Antibody Fv design against a glyoxalase-related protein domain-containing protein

The target is the glyoxalase-related protein domain-containing protein from Alphaproteobacteria: MNSLRQNTPSLKELKQQARQLRSETATNSAPISHSKSLEMIAHQRGFKDWNTLHASASNRPAIEKLGLGDSVSGRYLGQSFQGEVVGIRAIKPGQLYQVSIQLEKAIDVVTFDSFSNFRRRLNCAVGLDGTSPAKTSNGKPHMVLAL

The starting Fv, numbered sequentially along each chain: VH: QVQLQESGPGLVAPSQSLSITCTVSGFSLTSSDVNWVRQPPGKGLEWLGMISSDGDTVYNSALKSRLSISKDNSKSQVFLKMNSLHTDDTARYYCARSIASIMDYWGQGTTVTVSS VL: DIVLTQSPASLSASVGETVTITCRASGNIGAQLAWYQQKQGKSPQLLVYYARYTGDGVPSRFSGSGSGTQYSLKINSLQPDDFGSYYCQHMDPPRTFGGGTKLEIK

Predicted complex (target, then binder):
């Protein structure tokens, strides 16, 4: 696989794919082993073997290891949150990513007026360490993910 | 392959309303925001407002009483309405996509002239 | 509302020169600043966002810098295609634009 624009799925996702492959073949008289399913996944993705794919996925920056459905926590505009990743998109690969997070509980993001502004979904650009390059007027990042 | 295209009336009389449609392709209105910007002849750019992927709207405060932005996700269309037109509203009107506040793709714009 | 003041308002330069355009914000905008190029009769095109990231397809001779209230766009080794107008923008609503800088061939 030589596509430079596609991120490798997380190790969790790759292992889930291998488990699914084993499940799909379990109706045969000779089901495949977990080790073989991992090698098949590696070959499917253009890697020589599982060890090579594993090393590639393990060396990625923390933000690139996030996948859809992962639990995530952090701070947003001074409020702590917990939620689930529902979107991740490279804006500038290797540097900046848009994350979309569905929150477990709505958080109140303070607005200009006196009314509360509750949100259950956050969309924000973050760098490799999960920190937004955008900052408040007091110099605090808009978002800091706990990676 | 991301594209935005504005379509408007061209010429409109003062005191009337302006309606402009932005038709998008190459992305979904449920995953990106759309902004409206205008540019009077020979002058700079002025942000008018936006509609988010979730349908929330934010407007330029100086124009808020006259502006309405809406969309139809299934038709890939975003609509700008401006009431009580004045000759100072003569401008080229643009729609532009944004992701994480980054306005990365712009339409070609449509010129609206407000004149009797 | 944040007011952005661009300097200079106009600038004459030759192909091959390096130029710098500045944008001063009336308050701290936390690196939420974008730069656009607009050629005569065309739509604006994104050059820089969050003060220092370049848009897709933007030549490496364009760079942005700055923080707080002071921001700059630098264009190294000007090419004929670089002449036109340049605008800075505060990226947070009300997303105010600067007044523009017209870059003309000398």
């Amino acid at each position: 696989m030589n596509s430079l624009r596609q991120n490798t799925p997380s190790l969790k996702e790759l292992k889930q794919q291998a488990r699914q492959l084993r499940s799909e073949t379990a109706t045969n008289s000779a089901p495949i082993s977990h080790s073989k399913s991992l090698e098949m996944i590696a070959h499917q993705r253009g890697f020589k073997d599982w060890n090579t794919l594993h090393a590639s996925a393990s060396n990625r920056p923390a933000i690139e290891k996030l996948g859809l459905g992962d639990s995530v926590s952090g701070r947003y505009l001074g409020q702590s949150f917990q939620g689930e990743v529902v979107g991740i998109r490279a804006i500038k690969p290797g540097q900046l990513y848009q994350v979309s997070i569905q929150l477990e509980k709505a958080i109140d993001v303070v607005t200009f007026d006196s009314f509360s502004n509750f949100r259950r979904r956050l969309n924000c650009a973050v760098g490799l360490d999960g920190t937004s390059p955008a900052k408040t007027s007091n110099g605090k990042p808009h978002m800091v993910l706990a990676l | 392959q991301v594209q935005l295209q504005e379509s408007g009336p061209g010429l409109v009389a003062p005191s009337q309303s302006l309606s402009i449609t932005c038709t998008v392709s190459g992305f979904s209105l449920t995953s990106s925001d759309v902004n409206w910007v205008r540019q009077p002849p020979g002058k700079g750019l002025e942000w008018l407002g936006m509609i988010s992927s979730d349908g929330d709207t934010v407007y330029n405060s100086a124009l808020k009483s006259r502006l309405s932005i809406s969309k139809d996700n299934s038709k890939s269309q975003v609509f700008l309405k401006m009431n009580s037109l004045h000759t100072d509203d003569t401008a080229r009107y643009y729609c532009a996509r944004s992701i994480a506040s980054i306005m990365d793709y712009w339409g070609q714009g449509t010129t609206v002239t407000v004149s009797s | 509302d944040i007011v952005l003041t661009q300097s200079p308002a106009s600038l004459s330069a030759s192909v091959g020169e390096t130029v710098t355009i500045t944008c001063r914000a009336s308050g701290n905008i936390g690196a939420q600043l974008a730069w656009y190029q607009q050629k005569q009769g065309k739509s604006p095109q994104l050059l820089v966002y969050y003060a220092r990231y370049t848009g897709d397809g933007v030549p490496s001779r364009f760079s942005g810098s700055g923080s707080g209230t002071q921001y700059s766009l630098k264009i190294n080794s000007l090419q004929p295609d670089d002449f036109g107008s340049y605008y800075c923008q505060h990226m947070d609503p009300p997303r105010t634009f600067g007044g523009g800088t017209k870059l003309e061939i000398k």

All structures and binding effects described here are computed predictions, not laboratory measurements.

The first trial is light Q32L, in CDR-L1, where the glutamine rests against target A134. It is predicted to be harmless but no real gain, so the starting design remains the parent sequence. Leucine keeps the A134 contact, suggesting that a nonpolar side chain of similar size can do the same job. Elsewhere, heavy R97 is no longer near the like-charged target R89.

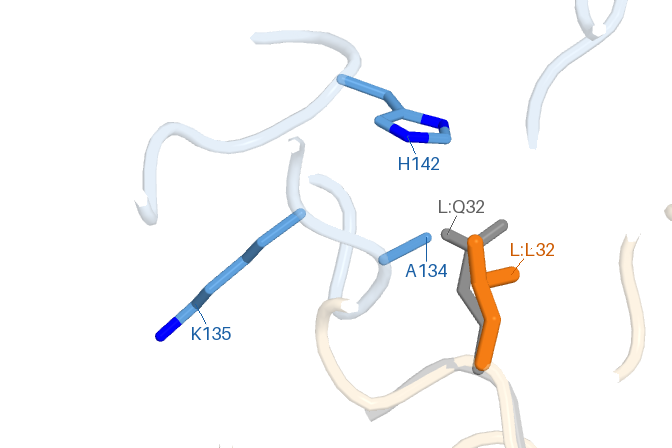
Light Q32L near target A134, K135 and H142, with the old side chain gray, the new one orange and target residues blue. In every panel, a dashed line is a polar contact in that particular model; a bond that most other predictions lack is treated as absent in the text.

Next comes heavy S32Y/light D92E. The CDR-H1 serine only grazes target R89, and the CDR-L3 aspartate has no consistent contact. Predicted affinity rises, and the pair enters the parent sequence. The tyrosine still only grazes R89, the longer glutamate just reaches target H142, and heavy R97 is no longer close to R89. Relief of that repulsion may help, but it also occurred with light Q32L without benefit, so the contacts leave the gain largely unexplained.

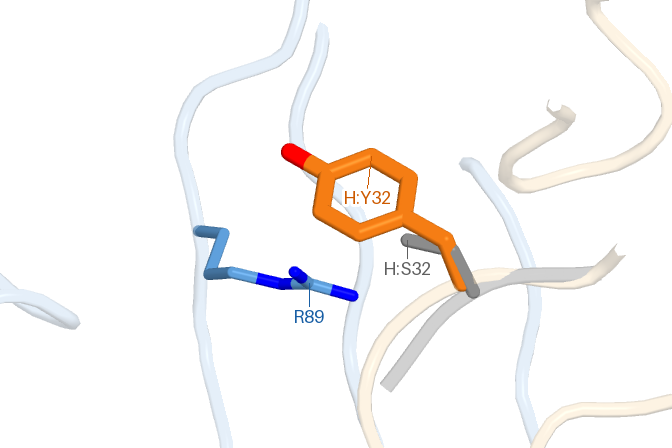
Heavy S32Y beside target R89.

Heavy A100V/light Q32K changes a CDR-H3 alanine that lightly brushes target I91, Q98 and A125, along with the glutamine against target A134. The combination is predicted to be very harmful and is dropped. No reliable binding arrangement emerges. Lysine might be unwelcome so close to target K135, but this trial cannot separate the two mutations.

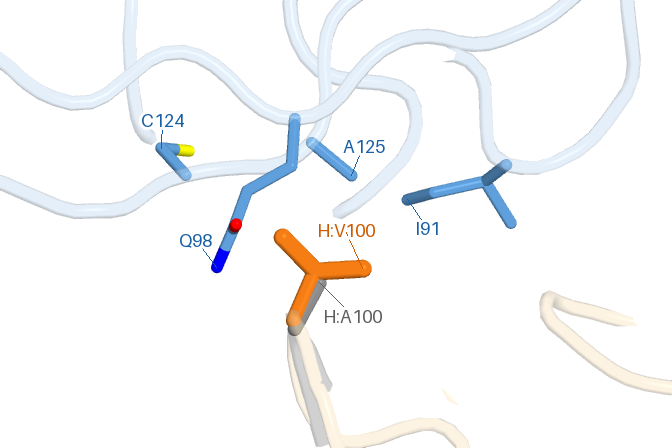
Heavy A100V, overlaid on the parent's pose, with target I91, Q98, C124 and A125.

In heavy I99V/light Q32S, the CDR-H3 isoleucine being replaced lies against target R89 and Q98, and the glutamine against target A134. Predicted affinity falls, and the parent sequence stands. Valine keeps Q98 but loses R89, while serine hardly reaches A134. Both side chains are shorter, so lost packing at either site could be responsible.

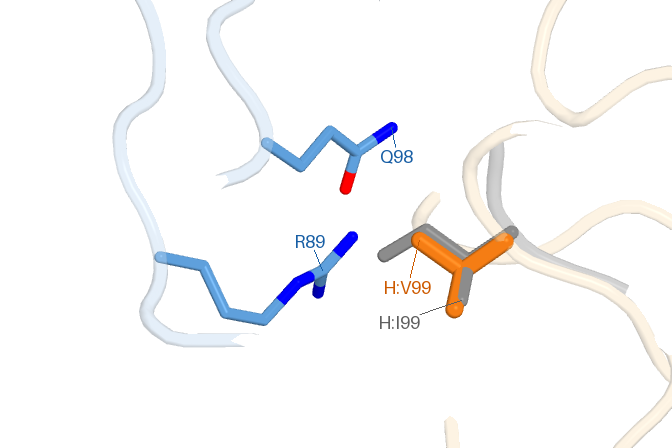
Heavy I99V with target R89 and Q98.

Light Y49R/P93V replaces a framework tyrosine that covers target I91 and L96, and a CDR-L3 proline with no lasting target contact. Predicted affinity falls sharply, and neither mutation is kept. The complex cannot be modelled with confidence. Arginine brings a charge to a hydrophobic patch beside target K92, a plausible problem, though losing the proline could also reshape its loop.

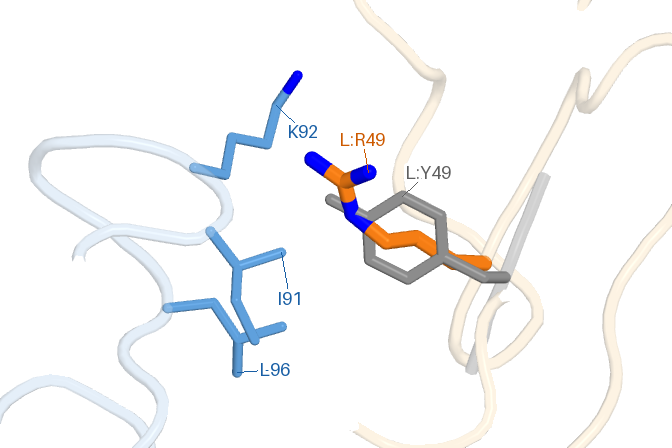
Light Y49R, overlaid on the parent's pose, with target I91, K92 and L96.

The next trial is heavy D54Y/light Y50M. The CDR-H2 aspartate makes no regular contact, while the CDR-L2 tyrosine spans target L96, A125, P133 and A134. The pair is predicted to be very harmful and is discarded. There is no dependable pose to inspect. A flexible methionine probably struggles to replace a flat ring bridging the target's strands and loop, although the heavy mutation may contribute.

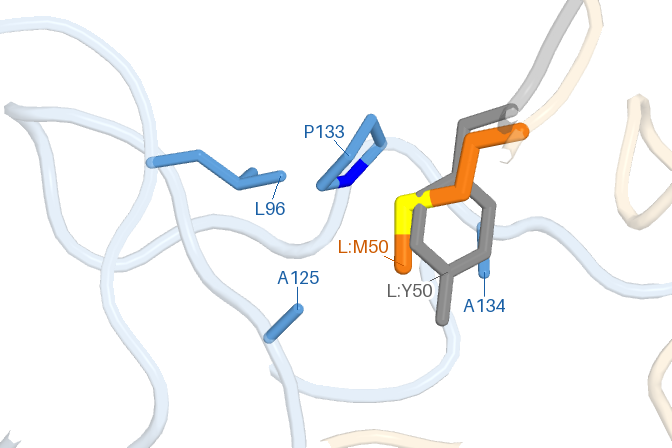
Light Y50M with target L96, A125, P133 and A134.

Heavy I102F alters the CDR-H3 residue that sits against target I91. Predicted affinity falls, so the isoleucine stays. Phenylalanine still meets I91 but gains no new partner. The contacts do not explain the loss, though a rigid ring may fit this spot less well than a branched aliphatic chain.

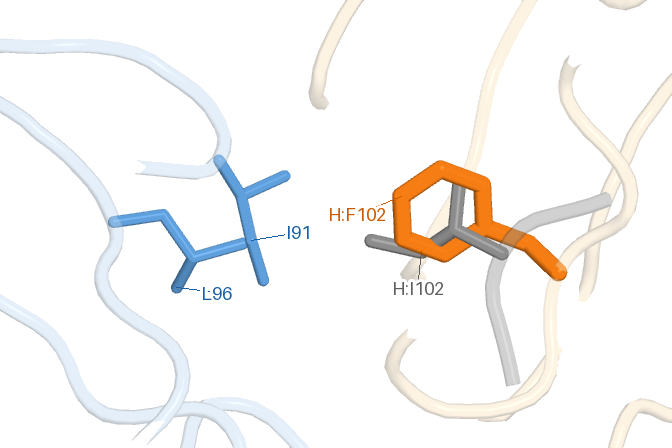
Heavy I102F with target I91 and L96.

Light Y53L tests the CDR-L2 tyrosine lying across target L96 and P133. The mutation is predicted to be very harmful, and the parent sequence is unchanged. The Fv no longer settles into a credible pose. Since this is the only change, hydrophobicity alone appears insufficient here. Aromatic rings stack well on proline, and leucine offers no such face.

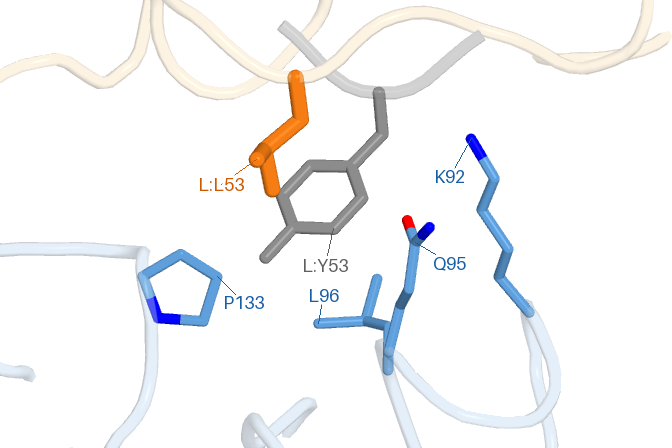
Light Y53L with target K92, Q95, L96 and P133.

Light Y53M puts a longer, more flexible side chain in place of the same tyrosine on target L96 and P133. Predicted affinity falls steeply, and the tyrosine is retained. The placement of the Fv is again uncertain. Extra reach does not rescue the position, which points to a need for the ring, its hydroxyl or both.

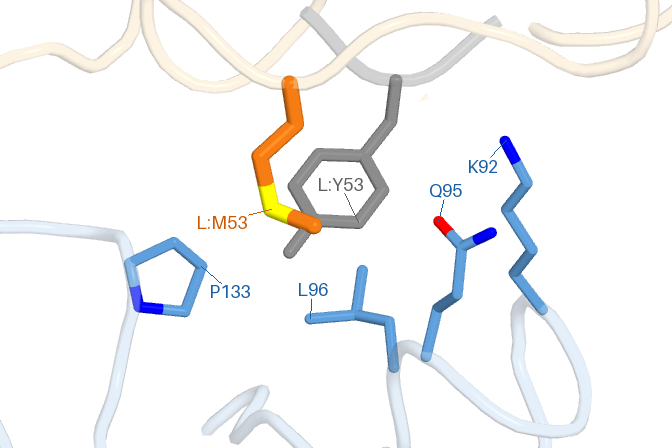
Light Y53M with target K92, Q95, L96 and P133.

Heavy S101D changes a CDR-H3 serine that has no steady contact with the target. It is predicted to be helpful and joins the parent sequence. The aspartate makes no steady contact either, so direct packing cannot account for the gain. It might steady the loop, or offer a distant attraction to a target face carrying R89, K92 and K135.

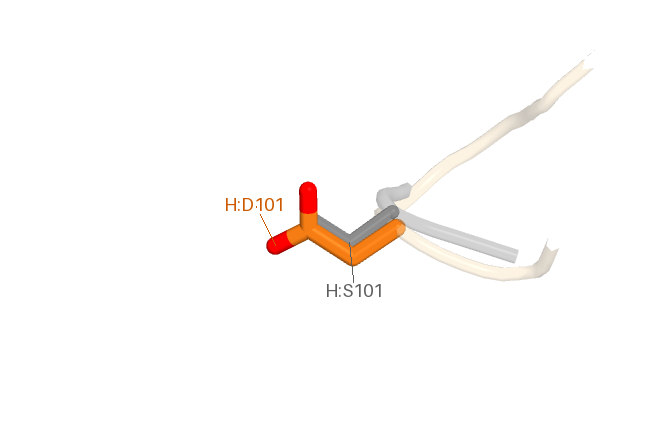
Heavy S101D, with no target residue near enough to be drawn.

Heavy A100W/light Y49V swaps the alanine now resting on target A125 and the tyrosine over target I91 and L96. A large fall in predicted affinity rules the pair out. No trustworthy complex results. Tryptophan may be too bulky to sit against the target's strands, and valine too short to cover the hydrophobic patch, but either could explain the result alone.

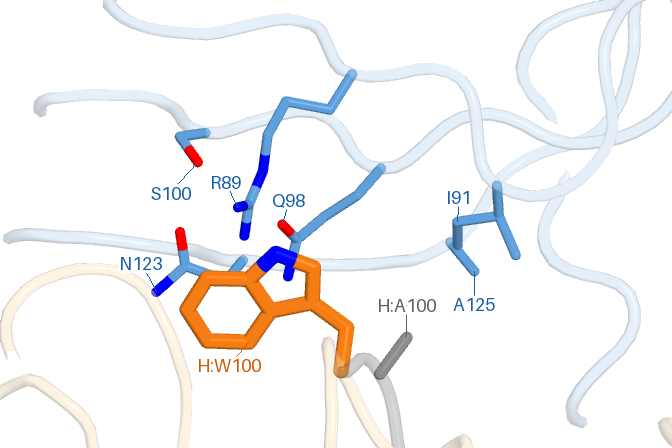
Heavy A100W, overlaid on the parent's pose, with target R89, I91, Q98, S100, N123 and A125.

Heavy A100G removes the methyl group that meets target A125. This is predicted to be harmful, so the alanine remains. Glycine only skims target Q98 and A125, and light Y49 loses its contact with target I91. The position seems to need a side chain, both to fill space and perhaps to keep CDR-H3 firm enough to seat the neighboring light chain.

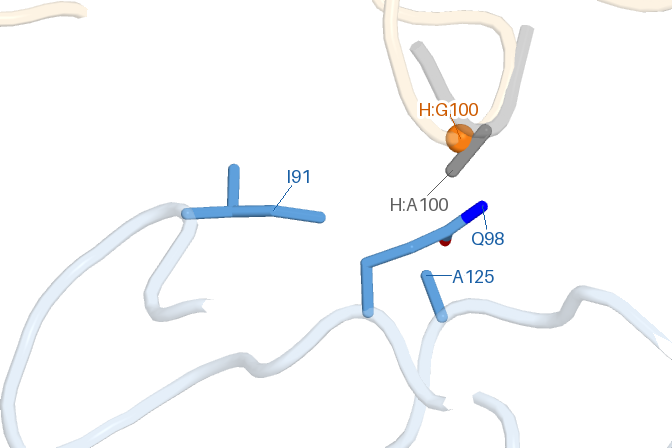
Heavy A100G with target I91, Q98 and A125.

At the time of light Q32V/Y53T, the glutamine touches target A134 and hydrogen-bonds to the backbone of target K135, and the tyrosine contacts target K92, L96 and P133. Predicted affinity falls a long way, and the parent sequence is kept. The modelled pose is unreliable. Valine cannot make the side-chain hydrogen bond, but the earlier single mutations of light Y53 suggest that losing the tyrosine is enough.

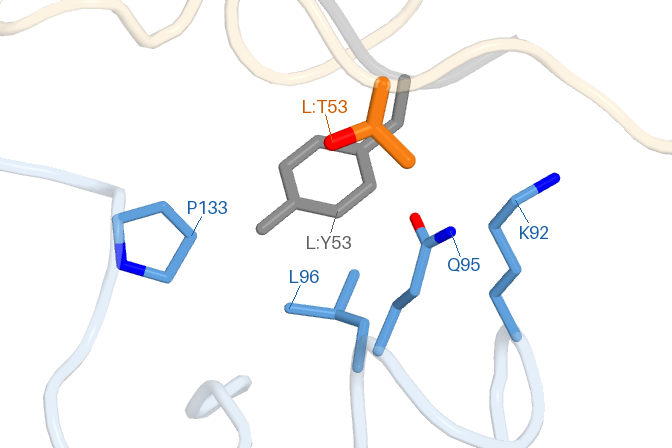
Light Y53T with target K92, Q95, L96 and P133.

Light G30R/Y49Q involves a CDR-L1 glycine whose backbone hydrogen-bonds to the backbone of target K135, and the tyrosine on target I91 and L96. The pair is predicted to be very harmful and goes no further. No well-defined complex is found. Arginine could crowd the close backbone approach near the target's lysines, while glutamine offers the hydrophobic patch a smaller, polar surface. Their shares of the loss are unknown.

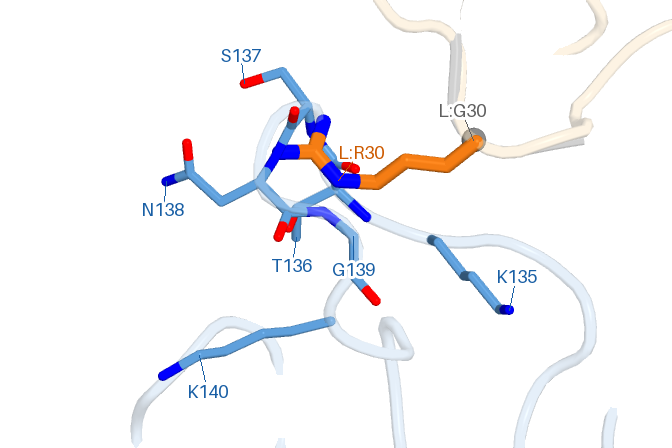
Light G30R, overlaid on the parent's pose, with target K135, T136, S137, N138, G139 and K140.

Light Q32E/Y49W modifies the glutamine on target A134 and K135 and the tyrosine on target I91 and L96. Predicted affinity falls heavily, and both mutations are set aside. The docking is too uncertain to interpret. Glutamate lacks the amide that can donate a hydrogen bond to backbone, and tryptophan, although aromatic, may be too wide for the tyrosine's place.

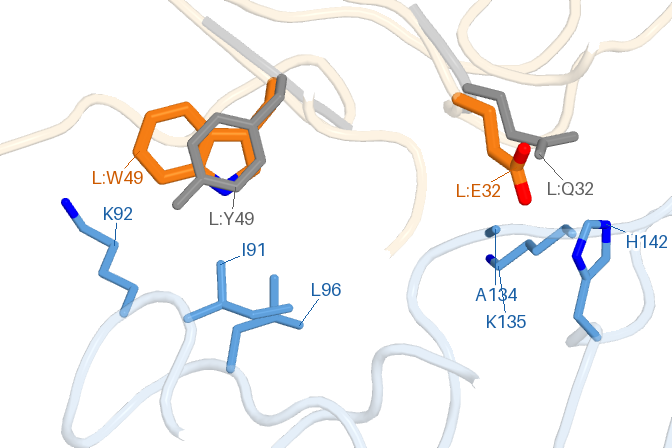
Light Y49W and Q32E, overlaid on the parent's pose, with target I91, K92, L96, A134, K135 and H142.

Heavy A100V/light R52S changes the alanine on target A125 and a CDR-L2 arginine with no persistent contact. The pair is predicted to be helpful and becomes part of the parent sequence. Valine reaches target C124 as well as A125, and the serine makes no steady contact. Heavy Y32 gains a hydrogen bond to target R89, while the backbone of heavy S31 loses one. Fuller packing and less positive charge are both plausible causes. The earlier loss with heavy A100V now looks more likely to reflect light Q32K, although that parent also lacked heavy S101D.

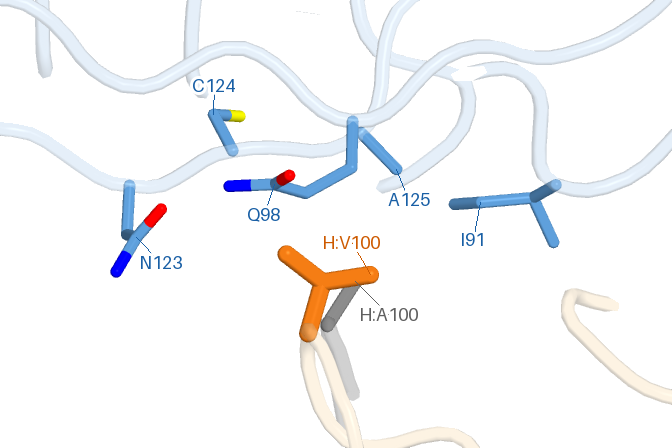
Heavy A100V with target I91, Q98, N123, C124 and A125.

Heavy I99L/light Y49H replaces the isoleucine against target Q98 and the tyrosine over target I91 and L96. It is predicted to be very harmful and is not adopted. Leucine preserves the Q98 contact, but histidine only brushes I91 and L96, and light Q32 loses its hydrogen bond to the target K135 backbone. The smaller, more polar ring is the likelier cause, though it is not tested alone.

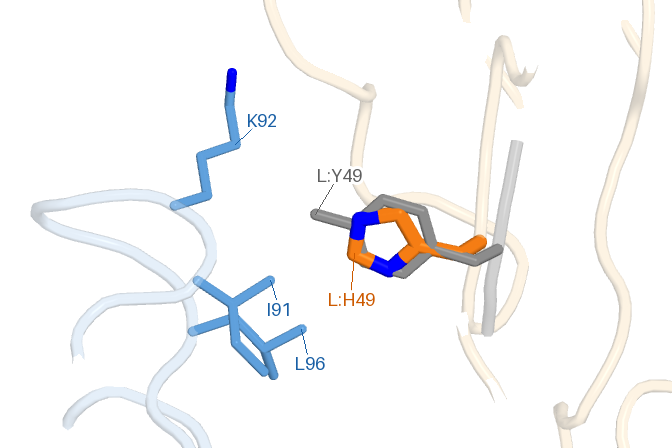
Light Y49H with target I91, K92 and L96.

The best design carries heavy S32Y/A100V/S101D and light R52S/D92E. Its predicted affinity is far above that of the starting design, and its interface is modelled with confidence.

Its sequence is: VH: QVQLQESGPGLVAPSQSLSITCTVSGFSLTSYDVNWVRQPPGKGLEWLGMISSDGDTVYNSALKSRLSISKDNSKSQVFLKMNSLHTDDTARYYCARSIVDIMDYWGQGTTVTVSS VL: DIVLTQSPASLSASVGETVTITCRASGNIGAQLAWYQQKQGKSPQLLVYYASYTGDGVPSRFSGSGSGTQYSLKINSLQPDDFGSYYCQHMEPPRTFGGGTKLEIK

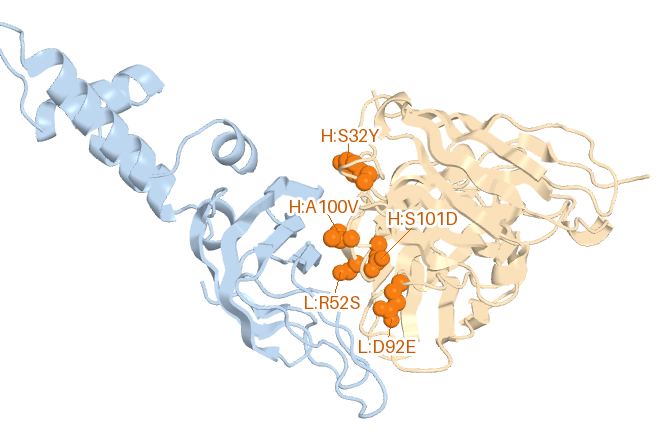
The whole final complex, with the target pale blue, the binder pale orange and side chains that differ from the start as orange spheres.

The predictions favor keeping light Y49, Y50 and Y53 as an aromatic surface over target I91, L96, A125, P133 and A134. Every variant that replaces one of them does far worse, though only light Y53 is tested alone. Around them, light T54 hydrogen-bonds to target K92, and light N28, G30 and Q32 hydrogen-bond to the backbone at target S137 and K135. The asparagine and threonine are untested. At light 32, glutamine serves well and leucine is tolerated in the starting design, while the shorter or charged residues tried appear only in losing pairs.

On the heavy chain, the predictions favor moderate aliphatic side chains: I99 against target Q98, V100 against target C124 and A125, and I102 against target I91, with Y32 meeting target R89. Glycine at heavy 100 and phenylalanine at heavy 102 are best avoided, and tryptophan at heavy 100 is suspect. Charge at the margins may also matter, since heavy S101D helps on its own, light R52S belongs to an improving pair, and every pair that adds a lysine or arginine lowers predicted affinity.